Designing an antibody Fv against a Bacteroidota HMA domain

The target is an HMA (heavy-metal-associated) domain-containing protein from Bacteroidota, and the sequence used here may be just one domain of it. The binding site spans a helix, a neighbouring strand and the loops around them.

Target sequence: MNFKTNIKCDACVAKVTPALNKTVGEGNWEVNLLVPERTLTVKTDANVPEMVAALKEVGYTAEKV

Starting Fv: VH: QVQLVQSGAEVKKPGSSVKVSCKASGGDFSVTAVSWVRQAPGQGLEWMGWIAPYDGETNYAQKFQGRVIITADESSNTAYMELNSLKSEDTAVYYCAKREVPETWTAESVVGLPFAIWGQGTMVTVSS VL: DIVLTQTPLSLPVSLGDQASISCRSSQSLSSSNYYNALHWYLQKPGQSPKLLIYKVSNRYSGVPDRFSGSGSGTDFTLKISRVEAEDLGVYFCSQSNLLLPLTFGAGTKLELK

Co-folded model of the target and the binder:
């Protein structure tokens, strides 16, 4: 699954890492900061609604593409 | 590849402040954080903190919390480190450093990427 | 904070010798907070540190194959198979981690006998 995000730098990735690991799992996600969409790729369907909620709690949005 | 060029050497009195600049050219400034690392004469390296240039967010090592201010100006691709209330033990070479930009970011790449890009260093001497 | 202990602090060599430098971490670097992010830098007199080895064993671009890194958990080693004059200087290990701060070993000075 791919999401547009507002994750803009490596420090932002560090900030969201606990939330992503806790929800969709370590090794099941990656971010491409080199595209305008700041694409978050998630390799599982499990806990995606929880992921979006957890990102929002730390100030980040993810919209399914 | 990005290059980091720092401002020139400074001589300061105890109790004053110093502000060192670090200008990025030839590559990315905003996507990776700028770290500041210092080295006292004959001593090891000490990480002071970093800034995310895109949103201005900072993290400081506890030792420097309250004395260091790290800022960034995206329009000039320049980061700054200001150290206040200088003491003689703050005499050091101050470096800015950045990680290389990977194709994608994961928890591992955020942690696992080393400082591949260093400024030339700025000597700050604090003496009476 | 993670303490990195380097041994030896000074390593006198002749050109052509093998050299081995140890870095010991106060905590295991194999956990998900660290991802084996143990790196090696060389600092020559009057210069900035230069990256040699990242993530234990990966040579950075342009680093000669006489440099190798190994280790796991708390114990890591940098080896130089045949020391050349350009290899003289101070070697630092460093660790990166998700929770900060980043830390460095105290350094090992590789110098001529």

Binder residues are marked VH or VL, and unmarked residues belong to the target. Numbering runs sequentially along each chain and follows no antibody scheme. All structures and outcomes here are computed, and no affinity has been measured.

In the starting model, the first VH loop, CDR-H1, sits against target D10, while VH W50 touches A11 and VH E57 forms a salt bridge with K15. The long CDR-H3 reaches along target residues W29 to L34 and onto the helix. VL contributes contacts at A14, T17 and E26. Each mutant is made from the baseline, the best design so far, and compared with it.

1. Before VH T104I goes on the order sheet, is it predicted to hurt binding? Yes, predicted binding suffers. This CDR-H3 threonine lies against E30 on the target strand, and so does the isoleucine that replaces it. The substitution keeps a branched side chain but trades a hydroxyl for more hydrocarbon. It finds no new partner, and the contacts do not explain the decline. The starting design remains the baseline.

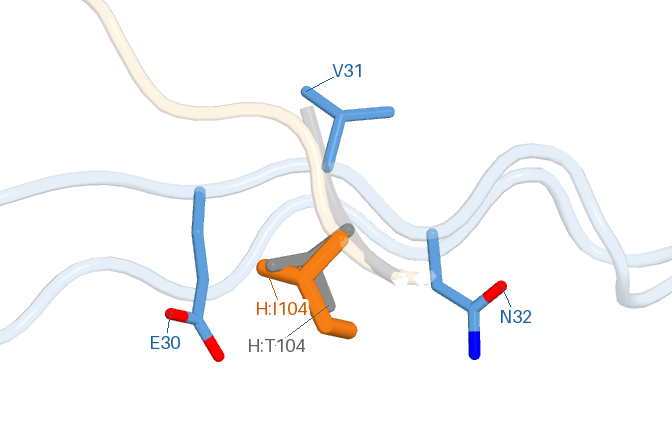
VH T104I is shown near target E30, V31 and N32, with the old side chain in gray, the new one in orange and target residues in blue. The close-ups each come from a single predicted structure, whose polar contacts are dashed; a bond that most other predictions lack is treated as absent in the text.

2. Does VL S32N + Y35G bring stronger predicted binding than the baseline? No, it probably weakens in the model. In CDR-L1, VL S32 only grazes target E26, whereas VL Y35 rests against that glutamate and hydrogen-bonds to it. Neither replacement keeps a lasting contact with the target, and VL L98 also loses touch with T17. Those losses, or the extra flexibility of glycine, could be responsible, but the two substitutions cannot be judged separately. Neither is kept.

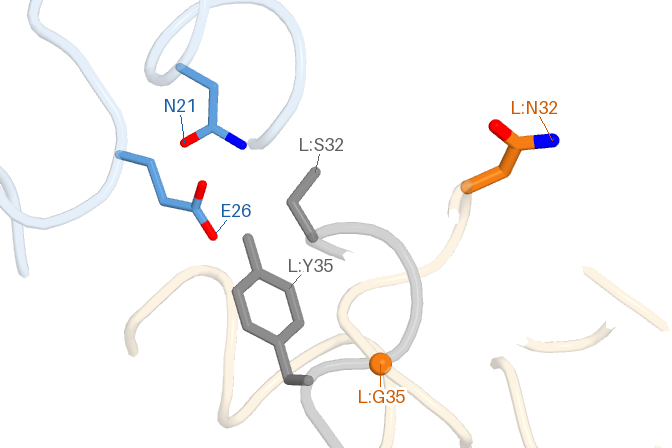
VL S32N + Y35G is shown with target N21 and E26.

3. Is there any binding benefit from VH P102L? Yes, a large predicted benefit. Proline and leucine alike only brush target L34, and the contacts that change belong to their CDR-H3 neighbours. VH E103 gains a backbone-to-backbone hydrogen bond with L33 and settles against L34, while VH V101 gives up its own contact with L34. Proline restricts the backbone, so replacing it plausibly lets the loop line up better with the segment just past the target strand. This mutant becomes the baseline.

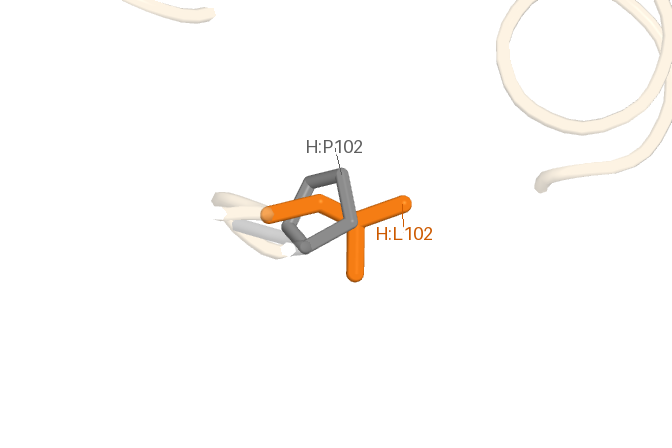
VH P102L is shown in close-up, with no target residue near enough to be drawn.

4. What is the binding outcome of VH V110Y? A large predicted reduction. This CDR-H3 valine nestles against D10, V13 and A14 on the target helix. Tyrosine still reaches D10 and A14 but loses V13. The likely reason is size: a compact side chain can approach this small nonpolar patch closely, while a long aromatic one may have no room to do so. The valine stays.

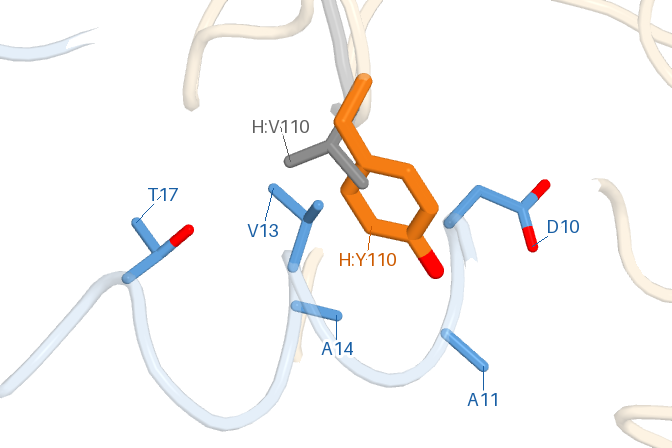
VH V110Y is shown beside target D10, A11, V13, A14 and T17.

5. Should VH V31I + T104I be expected to hurt binding? No, it actually helps in the prediction. In CDR-H1, VH I31 preserves the valine's backbone hydrogen bond with D10 and its contact with L33. In CDR-H3, VH T104 only skims E30 and V31 in this baseline, whereas isoleucine lies against both E30 and N32. Elsewhere, VL Y35 loses a hydrogen bond to N21. Fuller packing along the strand may contribute, but VH T104I alone is unfavourable in the starting design. The gain could therefore come from VH V31I, from the pairing, or from a loop that now carries VH L102. Both substitutions enter the baseline.

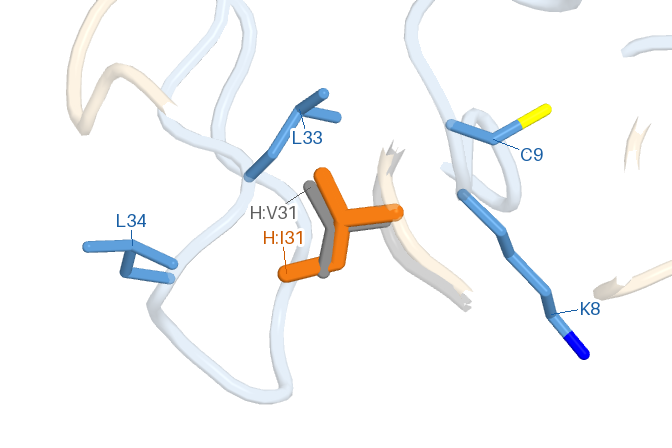
VH V31I is shown with target K8, C9, L33 and L34.

6. Does VH T32P strengthen predicted binding over the baseline? No, modelled binding weakens sharply. Both residues lie against target D10, so the contacts alone give no explanation. However, the flanking VH I31 and VH A33 both hydrogen-bond to D10 through their backbones. Proline lacks an amide hydrogen and limits backbone geometry, which may strain this closely fitted stretch of CDR-H1. The threonine is retained.

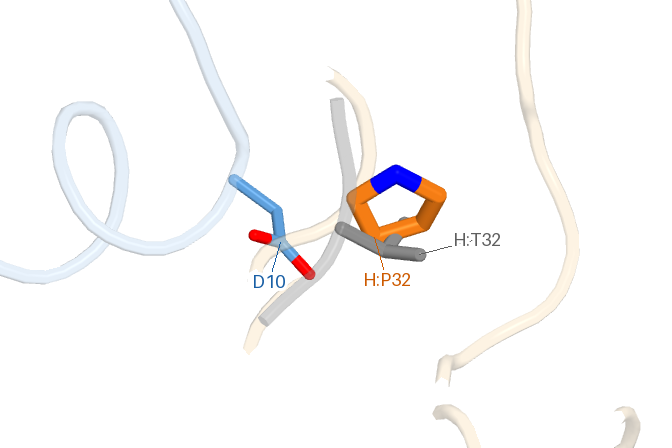
VH T32P is shown next to target D10.

7. Does any binding benefit come from VH L102F + VL L98Y? None, the pair is a predicted liability. VH F102 touches L34 as lightly as the leucine does. In CDR-L3, VL Y98 keeps the leucine's contacts with D10 and A14, adds A11 and forms a hydrogen bond to D10. Extra contacts evidently need not make a better design. The tyrosine might crowd an aspartate already engaged by CDR-H1, or the phenylalanine might disturb CDR-H3, but neither is tested alone. Both leucines stay.

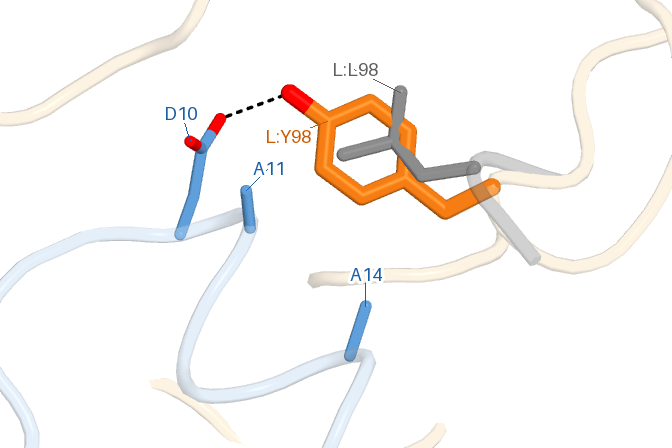
VL L98Y is shown with target D10, A11 and A14.

8. What happens to binding with VH T32D? It is predicted to fall steeply. A neutral threonine resting on target D10 gives way to an aspartate, which puts two negative charges close together. VH Y54 also exchanges a hydrogen bond to R38 for one to K8, and VL Y35 gains one to N21. Charge repulsion is the most likely cause of the decline. Together with the proline result, this suggests that the position is sensitive to both charge and backbone shape. The baseline is unchanged.

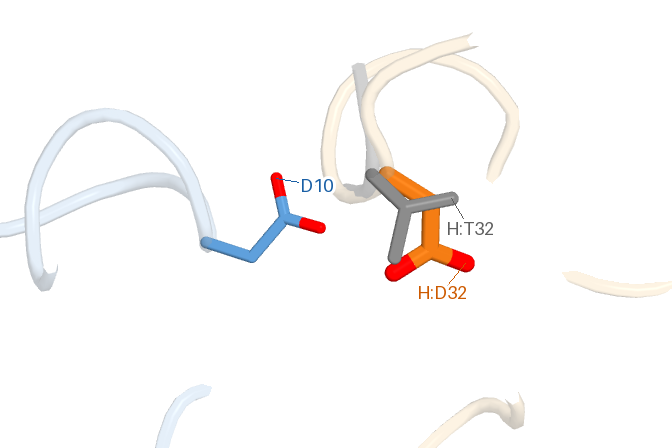
VH T32D is shown beside target D10.

9. Would ordering VH W105F mean giving up some predicted binding? Yes, binding suffers in the model. This CDR-H3 tryptophan spans the site, touching D10, V13 and L33 while its backbone hydrogen-bonds to that of target V31. Phenylalanine preserves all of these, but nearby VH E103 loses its hydrogen bonds to N32 and the L33 backbone. The larger ring system may hold the loop where its neighbours can bond well. The tryptophan is kept.

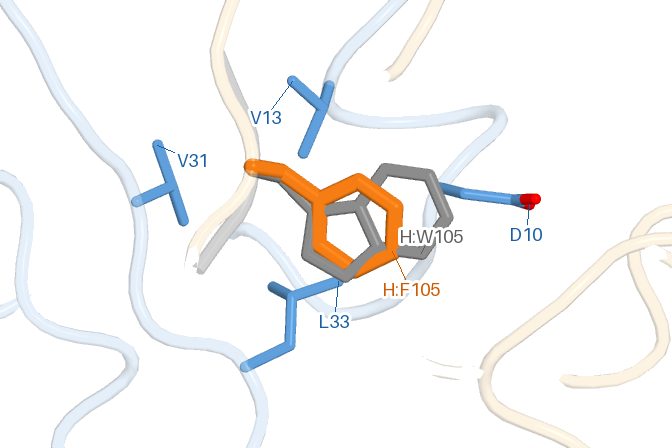
VH W105F is shown among target D10, V13, V31 and L33.

10. Does VL P101I lead to stronger binding than the baseline has? Yes, stronger binding is predicted. Neither proline nor isoleucine makes a persistent target contact from this CDR-L3 position. Next door, however, VL L100 comes to rest on A11, and VL Y35 gains a hydrogen bond to N21. The effect appears indirect, perhaps through a change in loop shape that presents VL better to the helix. The substitution joins the baseline.

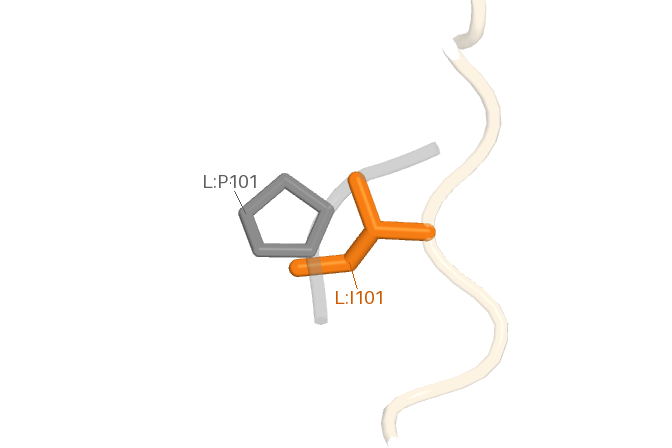
VL P101I is shown in close-up, with no target residue within drawing distance.

11. Is any binding benefit expected from VH V110A? No benefit and no harm are predicted. Alanine keeps the valine's contacts with V13 and A14 despite having two fewer carbons. Set beside the tyrosine result, this suggests that a small nonpolar side chain is enough here, and that excess bulk is the greater risk. The baseline keeps valine.

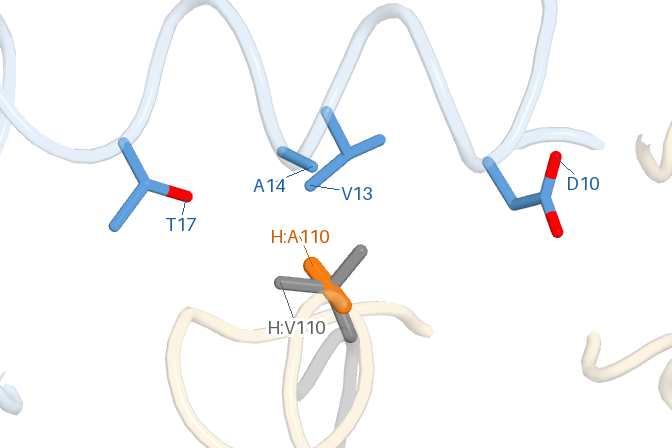
VH V110A is shown with target D10, V13, A14 and T17.

12. How does binding fare with VH W105R + T106V? The prediction is a large reduction. Arginine loses the tryptophan's packing against D10, V13 and L33 and its backbone bond to target V31, leaving only glancing contacts along the strand. VH V106 lies against E30, where threonine lightly touches V13, W29 and E30. VH E103 also loses its hold on N32 and L33. A flexible, charged side chain is probably a poor substitute for a broad ring on this largely nonpolar patch, although the valine may share the blame. Neither substitution is carried forward.

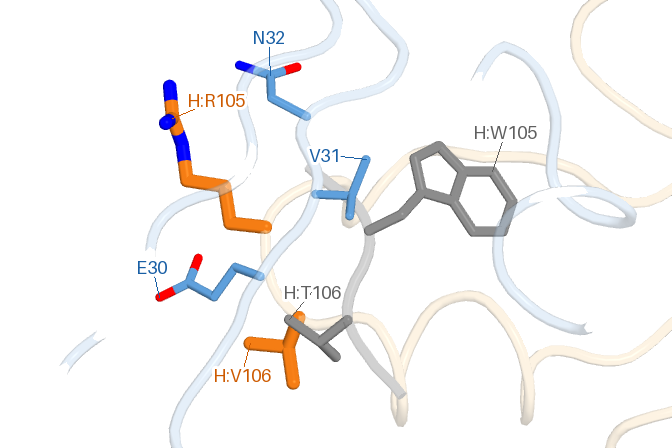
VH W105R + T106V is shown near target E30, V31 and N32, with the old binder laid onto the new pose.

13. If VH D28N goes on the order sheet, is binding expected to suffer? No, it is essentially neutral in the model. Aspartate and asparagine both make only faint contact with target L34 from this CDR-H1 position. Removing the negative charge seems to matter little at the edge of the interface, where it has no charged target partner. The baseline stands.

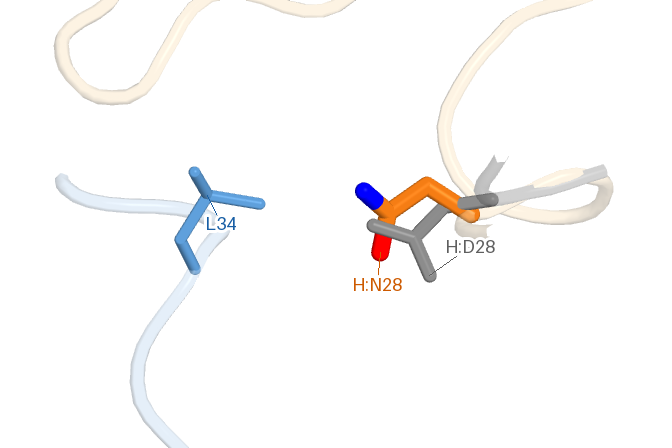
VH D28N is shown near target L34.

14. Does VH S30G give stronger binding than the baseline? No, predicted binding is about level with it. This CDR-H1 serine just grazes target C9, as does glycine. The serine hydroxyl apparently contributes little, and the added backbone freedom brings no evident advantage. The serine stays.

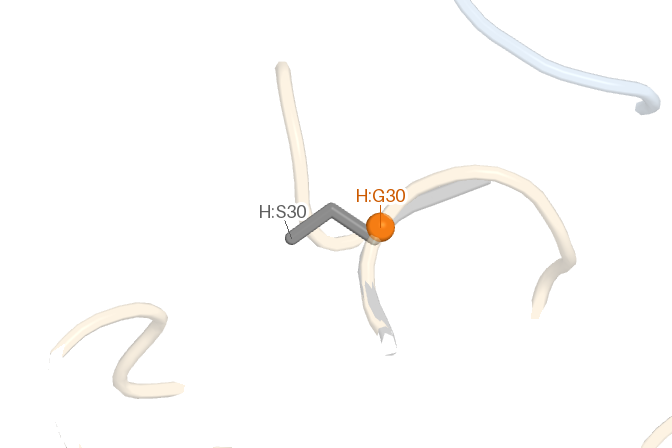
VH S30G is shown in close-up, with no target residue close enough to appear.

15. Does VH A33Y offer any binding benefit? The model shows neither benefit nor harm. Tyrosine retains the backbone hydrogen bond to D10 and adds packing against D10 and A11, while VH V101 regains contact with L34. The contacts do not reveal why these additions bring no gain. Possibly the main contribution of this CDR-H1 position is its backbone bond, which either residue supplies. The alanine is retained.

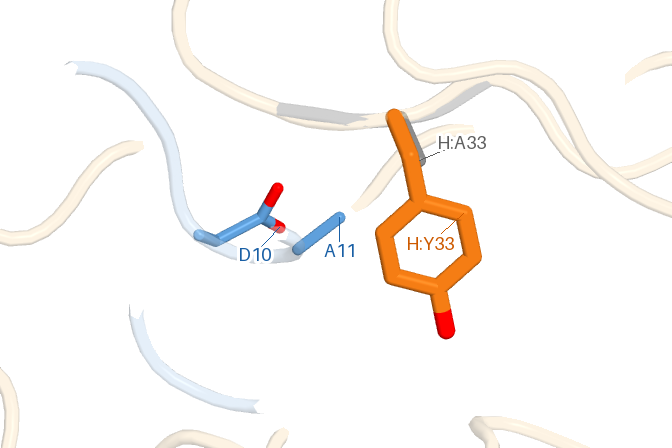
VH A33Y is shown with target D10 and A11.

16. What is the predicted binding outcome of VL Y35I? No meaningful shift. The tyrosine hydrogen-bonds to N21 and E26 and leans on E26, while isoleucine has no stable target contact. These polar bonds may be worth little overall, since water can satisfy the same groups. The result also cautions against blaming the probable decline of VL S32N + Y35G simply on lost tyrosine contacts. The substitution is not adopted.

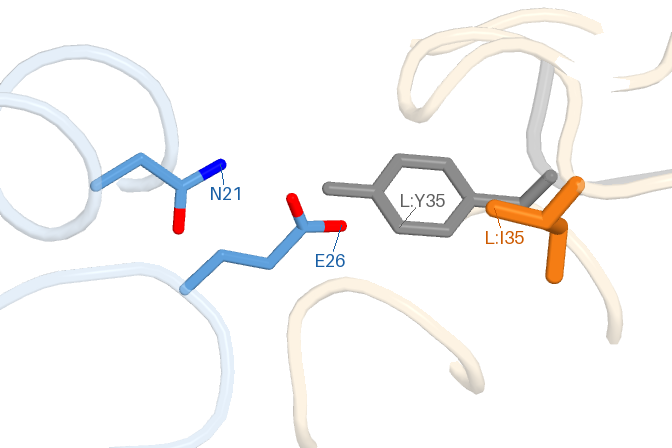
VL Y35I is shown with target N21 and E26.

The best design overall carries VH V31I + P102L + T104I and VL P101I. Its predicted binding is far better than that of the starting Fv, and its interface is modelled with confidence.

Final Fv: VH: QVQLVQSGAEVKKPGSSVKVSCKASGGDFSITAVSWVRQAPGQGLEWMGWIAPYDGETNYAQKFQGRVIITADESSNTAYMELNSLKSEDTAVYYCAKREVLEIWTAESVVGLPFAIWGQGTMVTVSS VL: DIVLTQTPLSLPVSLGDQASISCRSSQSLSSSNYYNALHWYLQKPGQSPKLLIYKVSNRYSGVPDRFSGSGSGTDFTLKISRVEAEDLGVYFCSQSNLLLILTFGAGTKLELK

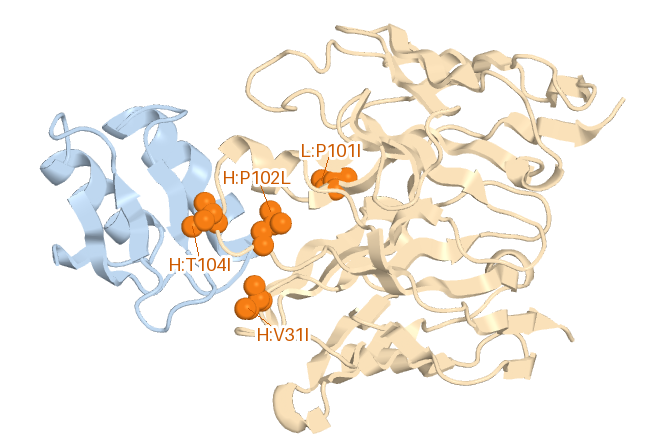
The whole final complex is shown with the target in pale blue, the binder in pale orange and the side chains that differ from the start as orange spheres.

So what does this target want from a binder? The predictions favour a close fit around D10, with backbone hydrogen bonds from VH I31 and VH A33 and a small, neutral threonine at VH 32. VH R99 adds a salt bridge to D10 in the final model, though no mutant tests it. They also favour a CDR-H3 that follows the target strand, with a large aromatic tryptophan at VH 105 covering V13 and L33, VH E103 bonding to N32 and L33, and a small nonpolar valine or alanine at VH 110 facing the helix. Isoleucines at VH 31 and VH 104 are supported only as a pair.

Leucine at VH 102 and isoleucine at VL 101 are preferred to proline, apparently because they help neighbouring residues reach the target. The substitutions tried at VH 28, VH 30 and VH 33, and isoleucine at VL 35, make little difference. The predictions argue against proline or a negative charge at VH 32, a bulky ring at VH 110, replacing the tryptophan at VH 105, and placing aromatics at VH 102 and VL 98 together.